The target is the addiction module toxin RelE, from the Patescibacteria group.

Target sequence: MKLKIHYHRSNSGRNVISDYINLLDKKIQYEIYSFLKRFENDFHFRQYPHCKKITKDVFEIRIKIKDSYRILYGFIYNGAVVFLHIFKKKTNKIPKKDLKLAINRLKSYEQ

Starting antibody Fv, numbered sequentially along each chain: VH: EVQLQQSGPELVKPGASVKVSCKASGYDITRYATYWVKQNHGESLEWIAYIHAGLRFTFYNQKFQGKATVTLDKSSSTAFMHLNSLTSEDSAVYYCARLSKKSAFWGQGTLVTVSA VL: QAVVTQESALTTSPGETVTLTCRSSTGAITDGHYPNWVQEKPDHLFSGLIGVRSNRFPGVPARFSGSLTGDKAVLTITGAQTEDEAIYFCALAYNGHLVFGGGTKLTVL

Folding the sequences together gives this model.
Amino acid sequence: MKLKIHYHRSNSGRNVISDYINLLDKKIQYEIYSFLKRFENDFHFRQYPHCKKITKDVFEIRIKIKDSYRILYGFIYNGAVVFLHIFKKKTNKIPKKDLKLAINRLKSYEQ
Amino acid sequence: EVQLQQSGPELVKPGASVKVSCKASGYDITRYATYWVKQNHGESLEWIAYIHAGLRFTFYNQKFQGKATVTLDKSSSTAFMHLNSLTSEDSAVYYCARLSKKSAFWGQGTLVTVSA
Amino acid sequence: QAVVTQESALTTSPGETVTLTCRSSTGAITDGHYPNWVQEKPDHLFSGLIGVRSNRFPGVPARFSGSLTGDKAVLTITGAQTEDEAIYFCALAYNGHLVFGGGTKLTVL
Repeated sequence: MKLKIHYHRSNSGRNVISDYINLLDKKIQYEIYSFLKRFENDFHFRQYPHCKKITKDVFEIRIKIKDSYRILYGFIYNGAVVFLHIFKKKTNKIPKKDLKLAINRLKSYEQ
Repeated sequence: EVQLQQSGPELVKPGASVKVSCKASGYDITRYATYWVKQNHGESLEWIAYIHAGLRFTFYNQKFQGKATVTLDKSSSTAFMHLNSLTSEDSAVYYCARLSKKSAFWGQGTLVTVSA
Repeated sequence: QAVVTQESALTTSPGETVTLTCRSSTGAITDGHYPNWVQEKPDHLFSGLIGVRSNRFPGVPARFSGSLTGDKAVLTITGAQTEDEAIYFCALAYNGHLVFGGGTKLTVL
């Protein structure tokens, strides 16, 4: 029922997802973490329109508050979720740089 | 070539502890989960835990919570499983394995015998 | 708790096609269960065969194939060999929890 969720860490061990979120306004932080708690616990929030498959292996979480945020994630072999990258979406499509970063981060775990 | 080399057999008394090692060669142990599996007398297999050093995550089968503790030393490329408070029900062959979508590699097994 | 069920034993002959099945107590098996197959030969030699339904691991003979059929995972050995006499386990993942079937003892006579 509840997903096992992992966060990508930099080579220095920093949680790249929480580092980004913790720099945002506290109201936005609260809204994002509240959504992630629902994603973790409720299958409804793991389906379209809240989530979308982007490539064979990379998926997005859509978080609309004041601004539009995206978390890119994938699955490791044991079916657990790894959050790879978070960014503020400014256009209709995911920028190539953000997608490539997520793809490369996912490859580091040799699913 | 990928290899998982496990420590040798253990003969121990009830109430004792044992630490099984699993040395990985031919790959970066931090990029894969290392699984621990118990093979019971009846040939059945039970998953104990896995450890993924890159994700800094350890996940246990609830049945083995408190019984088993898995750790990993990156510098020696070695995973460890510690079993405490041993009883005769813990007598089994224990395996480490590297399991992924594209490949699977198994250690040779470590026989643990708990005898009064 | 999820239970993974396999035939306890099957007998075949060299050259025959044999199918081994794997069922989940939770319902239909999907790619999200990461169905995979492992062979144990008599000297406690474990070898992975198939990952994620149908992905044959390097070095595994082409006579081994995996699929999802109906609600179950299936391992097919097309043209069984005497060396294929072994115990075959299926394994399924449930939210990071790995569960093995009881194993199928295949005899090749």

Every structure here, and every effect on binding, is a computed prediction rather than a measurement.

We begin with heavy-chain Tyr32His and Phe59Gln, plus light-chain Gly96Asn. The original residues touch target Glu110, Lys4 and Asn78, respectively. Carrying these changes, the binder is predicted to bind much like the starting design, which remains our working design. Light-chain Asn96 keeps the backbone bond to Asn78 and adds packing, but heavy-chain Gln59 lets go of Lys4, so gains and losses may cancel.

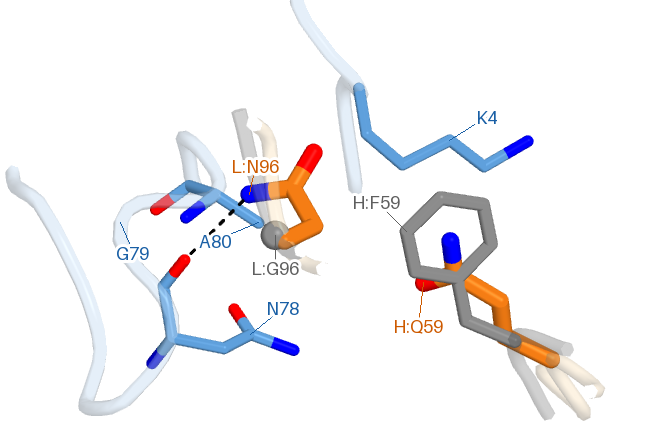
Light-chain Gly96Asn and heavy-chain Phe59Gln near target Lys4 and Asn78, with old side chains gray, new ones orange and target residues blue. In every panel, a dashed line is a polar contact in that particular model; a bond that most other predictions lack is treated as absent in the text.

Next come heavy-chain Leu55Met and Lys101Tyr, with light-chain Asn55Lys. The leucine rests on target His6 and Tyr109, the lysine on Tyr77 and Gln111, and the asparagine has no steady partner. Introducing them greatly increases predicted affinity, and this becomes the working design. The pose shifts: heavy-chain Tyr101 hydrogen-bonds to the target backbone, Met55 covers target Ser108 and Tyr109, and Phe57 gains target Ile76 and Tyr109. Better hydrophobic packing may contribute.

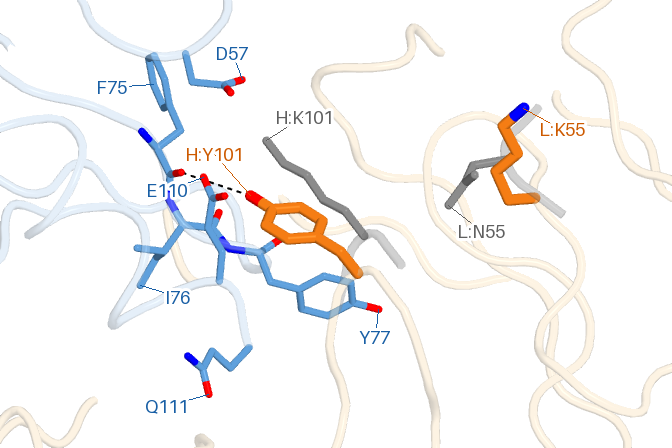
Heavy-chain Lys101Tyr and light-chain Asn55Lys, with target Asp57, Ile76, Tyr77 and Glu110.

Now take heavy-chain His52Asn, at a position without steady contact, and light-chain Ala93Gly and Gly96Ser, both against target Asn78. If the binder takes these on, its modelled engagement is severely impaired, so we leave them. No reliable pose emerges, and contacts cannot tell us why.

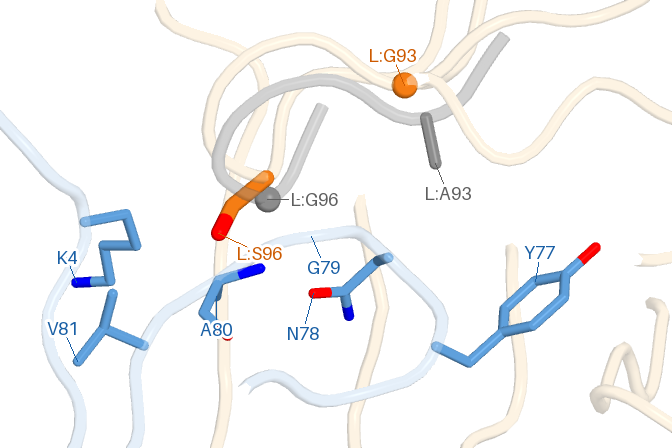
Light-chain Gly96Ser and Ala93Gly, overlaid on the earlier pose near target Asn78 and Gly79.

Heavy-chain Arg31Gly replaces a hydrogen-bond partner of target Gln111, while Ser100Asn replaces a serine grazing target Tyr77 and Gln111. The pair strongly disfavors predicted binding and is dropped. Both new residues merely brush the target's tail, perhaps leaving it poorly held.

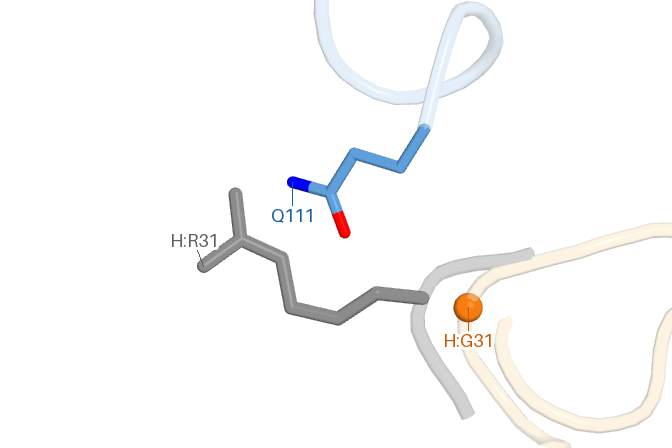
Heavy-chain Arg31Gly beside target Gln111.

Consider heavy-chain Tyr35Ile and Phe59Trp, with light-chain Asn95Trp. The tyrosine hydrogen-bonds to target Asn78, the phenylalanine meets Lys4, and the asparagine bonds to the backbone of Lys2 and Lys4. This mutant is predicted to bind worse than the working design, which stays. The pose moves, and light-chain Trp95 reaches target Phe39, Tyr73 and Phe75. That packing apparently cannot repay the lost hydrogen bonds.

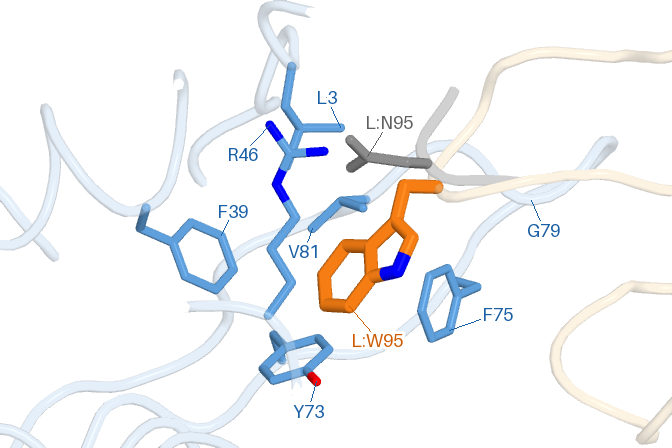
Light-chain Asn95Trp near target Leu3, Phe39, Tyr73 and Phe75, with the old binder overlaid on the new pose.

We turn to heavy-chain Tyr32Phe and Tyr35Asn, whose tyrosines contact target Gln111 and Asn78. Introducing both raises predicted affinity, and we keep them. Heavy-chain Phe32 moves onto target Glu110, and neighboring Arg31 forms a salt bridge with that glutamate. This may outweigh the hydrogen bond lost at heavy-chain position 35.

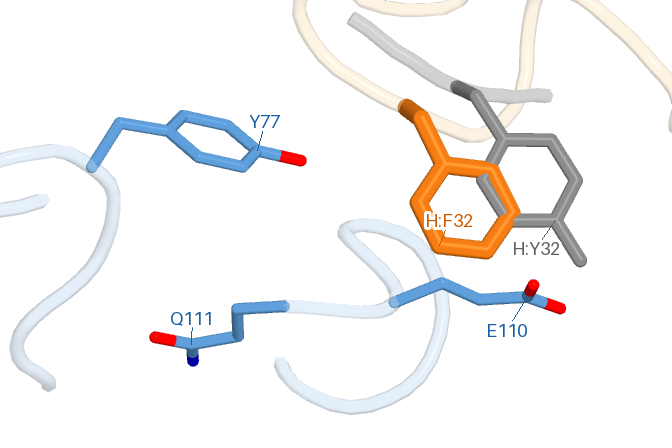
Heavy-chain Tyr32Phe near target Glu110 and Gln111.

Heavy-chain Phe59Tyr and Ser100Asn alter residues lying on target Lys4 and skimming Gln111. With these, engagement will likely be preserved, and the working design stands. Heavy-chain Tyr59 keeps the packing and Asn100 bonds to the target's Glu110 backbone, but a bond to target Tyr77 disappears elsewhere, possibly evening things out.

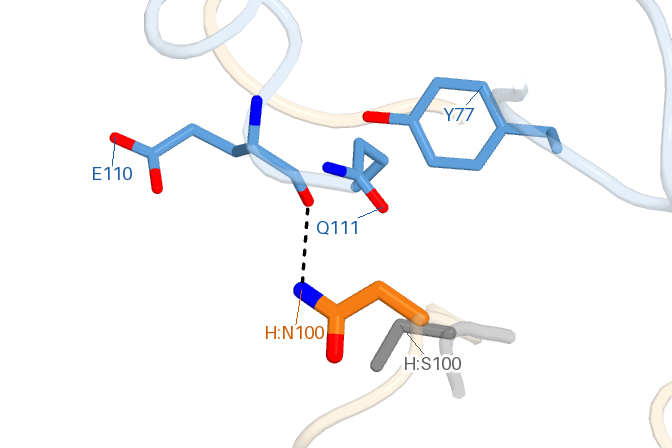
Heavy-chain Ser100Asn near target Glu110 and Gln111.

Now we try heavy-chain Phe32His, Asn35Tyr and His52Tyr. The outgoing residues pack on target Glu110, graze Asn78 and hydrogen-bond to Tyr77, respectively. Together the changes favor predicted binding and enter the working design. Heavy-chain His32 meets target Gln111, Tyr35 regains its bond to target Asn78, and Tyr52 packs on target Tyr109. These gains seem to outweigh losing the Glu110 salt bridge.

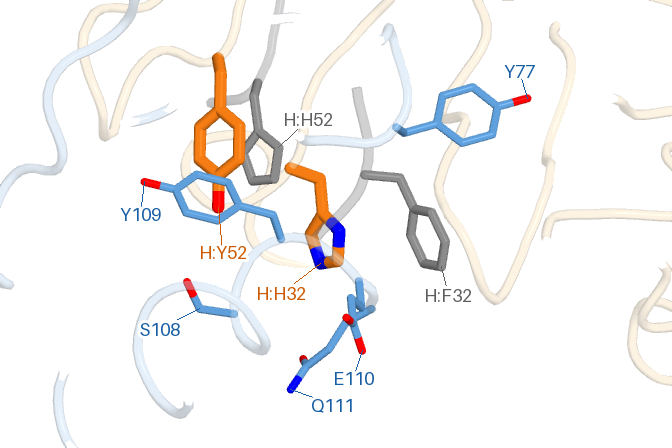
Heavy-chain His52Tyr and Phe32His near target Tyr109, Glu110 and Gln111.

Next are heavy-chain Gly54Leu and Tyr101Lys, with light-chain His97Arg. The glycine skims target Arg9 and the histidine Asn78, while the tyrosine bonds to the Phe75 backbone and packs on Ile76, Tyr77 and Glu110. Carrying all three, the binder is expected to bind better, so they stay. Heavy-chain Lys101 keeps the tyrosine's contacts, suggesting the ring is dispensable. Heavy-chain Leu54 reaches target Asn11, Lys102 forms a salt bridge with target Glu110, and light-chain Arg97 makes a backbone bond with target Asn78. Any of these could help.

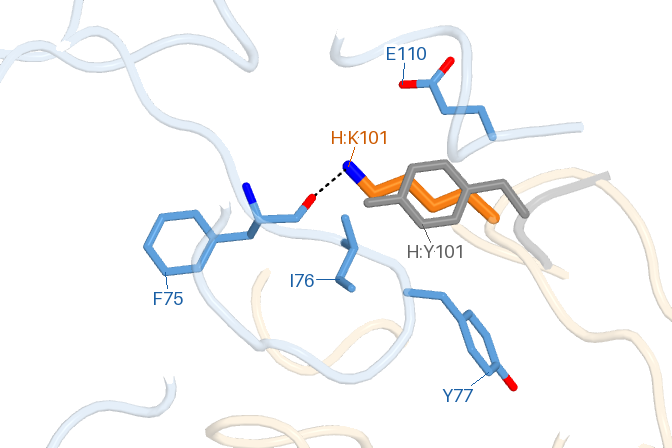
Heavy-chain Tyr101Lys beside target Phe75, Ile76, Tyr77 and Glu110.

Heavy-chain Phe57Leu changes a ring nestled among target His6, Tyr7, Ile76, Val82 and Tyr109. With it comes light-chain Asn95Trp, where the asparagine holds the target's N-terminal backbone. Introducing them sharply lowers predicted affinity, and we discard both. The leucine retains only His6 and Tyr109, probably underfilling the patch, while the tryptophan gives up its bond to target Lys2.

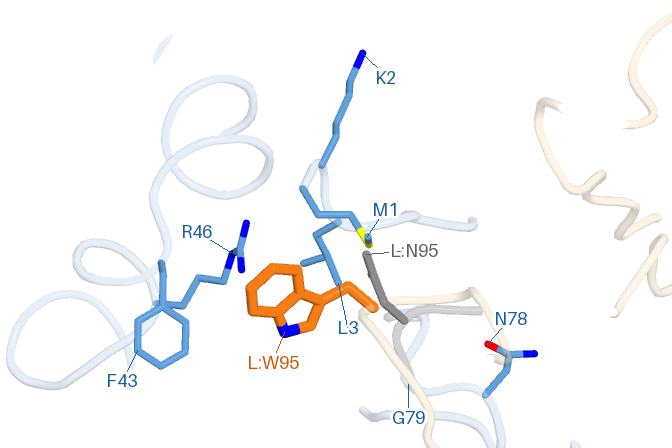
Light-chain Asn95Trp near target Met1, Lys2, Leu3 and Phe43.

Take heavy-chain Tyr52Met and light-chain Tyr34Phe, whose tyrosines lie on target Tyr109 and on Phe75, Tyr77 and Gly79, respectively. If the binder adopts them, engagement is expected to hold steady, and we keep the working design. Both replacements retain the packing, so neither hydroxyl appears essential.

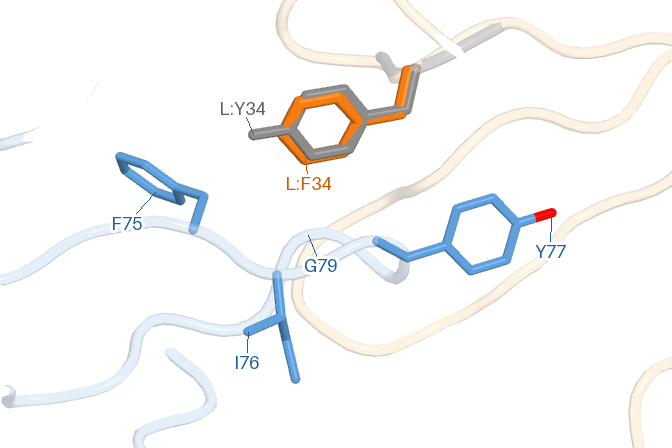
Light-chain Tyr34Phe beside target Phe75, Ile76, Tyr77 and Gly79.

Heavy-chain Arg56Tyr and Phe59Met, with light-chain Gly96Lys, replace partners of target Arg9, Lys4 and Asn78. This combination strongly disfavors modelled binding and is set aside. The mutant finds no dependable pose, leaving the cause open.

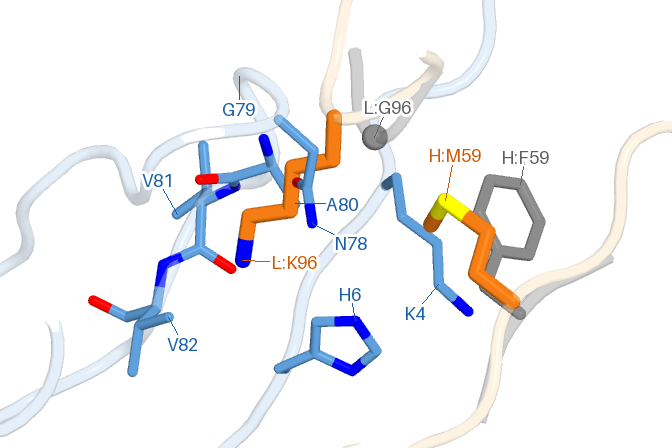
Light-chain Gly96Lys and heavy-chain Phe59Met, overlaid on the earlier pose near target Lys4 and Asn78.

Now consider heavy-chain Leu99Phe and Ser103Asp. The leucine packs on target Tyr77, and the serine brushes Glu110 and Gln111. This mutant is predicted to bind worse, so we pass. The phenylalanine still meets Tyr77, but the aspartate has no steady contact, and heavy-chain Ser100 loses Glu110. An added acid may suit this acidic tail poorly.

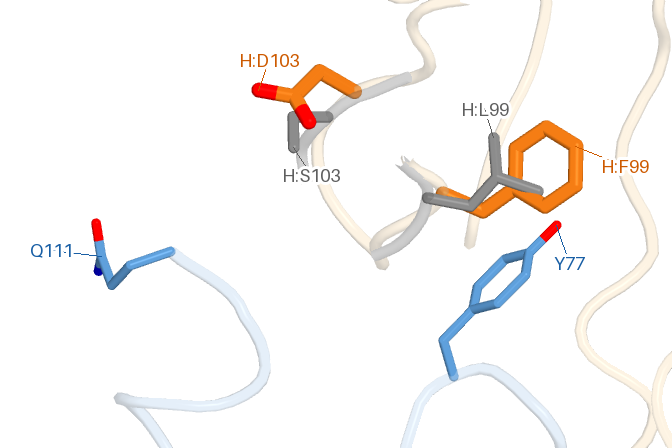
Heavy-chain Leu99Phe and Ser103Asp near target Tyr77 and Gln111.

Next we combine heavy-chain Tyr52Phe and Ser100Thr with light-chain Leu98His. The tyrosine touches target Tyr109, the serine bonds to the backbone of Glu110 and Gln111, and the leucine contacts Tyr77 and Asn78. Introducing these decreases predicted affinity, and they are not kept. The phenylalanine and histidine retain their partners, but the threonine loses the serine's bonds, perhaps because its branch fits awkwardly.

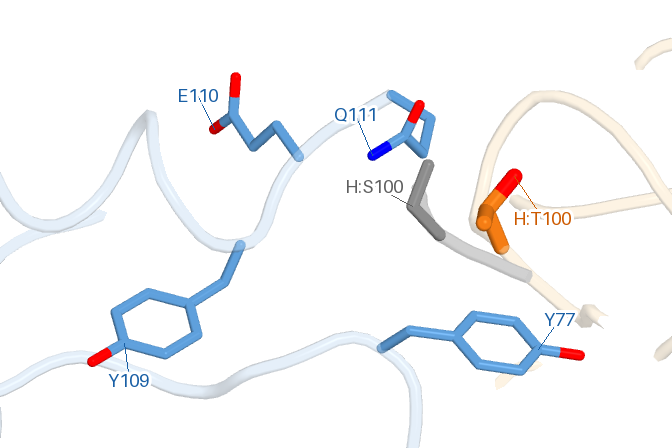
Heavy-chain Ser100Thr near target Glu110 and Gln111.

Heavy-chain Ala53Asp and Met55Leu come with light-chain Arg53Thr. The alanine has no steady partner, the methionine covers target His8, Arg9 and Tyr109, and the arginine forms a salt bridge with target Asp57. With these changes, engagement will likely be badly impaired, so the working design stays. The threonine loses the bridge, the leucine trades His8 and Arg9 for His6, and the aspartate gains nothing. Either loss could matter.

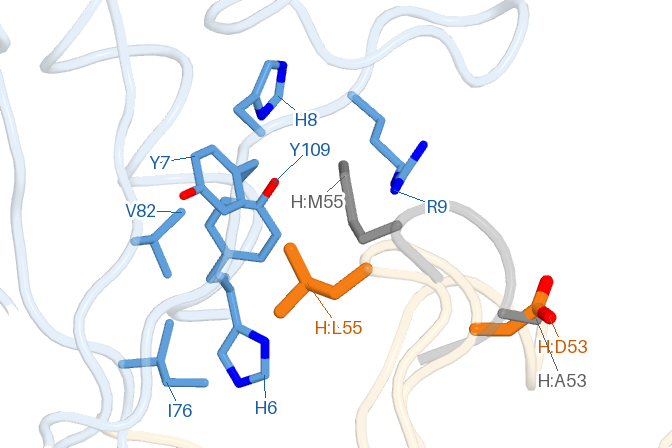
Heavy-chain Met55Leu and Ala53Asp near target His6, His8, Arg9 and Tyr109.

Take heavy-chain Tyr50His, Arg56Glu and Phe59Gln. The tyrosine hydrogen-bonds to target His6 and touches Asn78, the arginine lies against the like-charged target Arg9, and the phenylalanine meets target Lys4. The set strongly disfavors predicted binding and is dropped. No convincing pose forms, so we cannot tell whether reversing the charge would help alone.

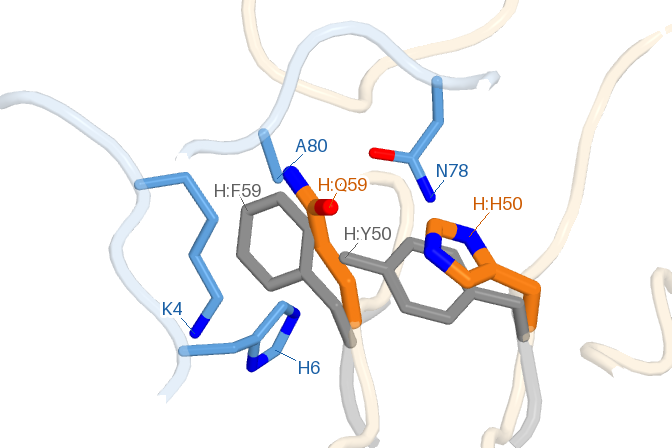
Heavy-chain Tyr50His and Phe59Gln, overlaid on the earlier pose near target Lys4, His6 and Asn78.

We also try heavy-chain Tyr35Met and light-chain Tyr94Phe. The first tyrosine packs on target Tyr77 and bonds to Asn78, which the second only grazes. Carrying these, the binder is predicted to bind far worse, and neither is kept. Both lose steady contact, and heavy-chain Tyr50 releases target His6. Since asparagine was tolerated at heavy-chain position 35, the wider disruption may matter more than that single bond.

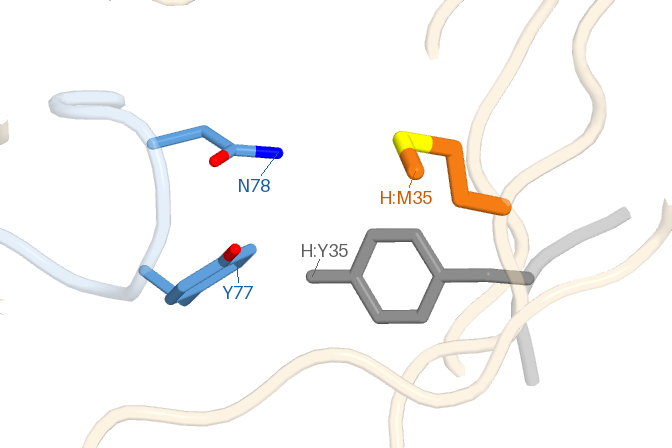
Heavy-chain Tyr35Met near target Tyr77 and Asn78.

The best design is therefore the ninth mutant, predicted to bind far better than the start. It carries heavy-chain Tyr32His, His52Tyr, Gly54Leu and Leu55Met, and light-chain Asn55Lys and His97Arg.

Its sequence: VH: EVQLQQSGPELVKPGASVKVSCKASGYDITRHATYWVKQNHGESLEWIAYIYALMRFTFYNQKFQGKATVTLDKSSSTAFMHLNSLTSEDSAVYYCARLSKKSAFWGQGTLVTVSA VL: QAVVTQESALTTSPGETVTLTCRSSTGAITDGHYPNWVQEKPDHLFSGLIGVRSKRFPGVPARFSGSLTGDKAVLTITGAQTEDEAIYFCALAYNGRLVFGGGTKLTVL

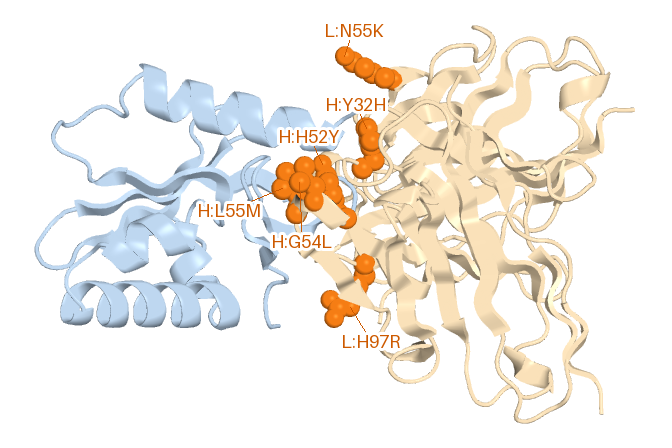
The final complex, with the target pale blue, the binder pale orange and side chains that differ from the start as orange spheres.

So what does this target want? Changes always came in groups, so individual preferences are inferences. The predictions favor enclosing target Tyr77 and Asn78 with heavy-chain Tyr35, Tyr50 and Leu99, an aromatic at light-chain 34, and backbone bonds from light-chain 96 and 97. Around target Tyr109, they favor heavy-chain Phe57, flexible Met55, and tyrosine or methionine at 52. Target Lys4 suits phenylalanine or tyrosine at heavy-chain 59.

At the edges, the predictions favor polar partners: heavy-chain Ser100 and Lys102 for the target's acidic tail, heavy-chain Arg31 for target Asn11, light-chain Arg53 for target Asp57, and light-chain Asn95 for the target's N-terminal backbone. They argue against tryptophan at light-chain 95, shrinking heavy-chain 31 or 57, adding acid near the target's tail, and giving up these polar anchors merely for more packing.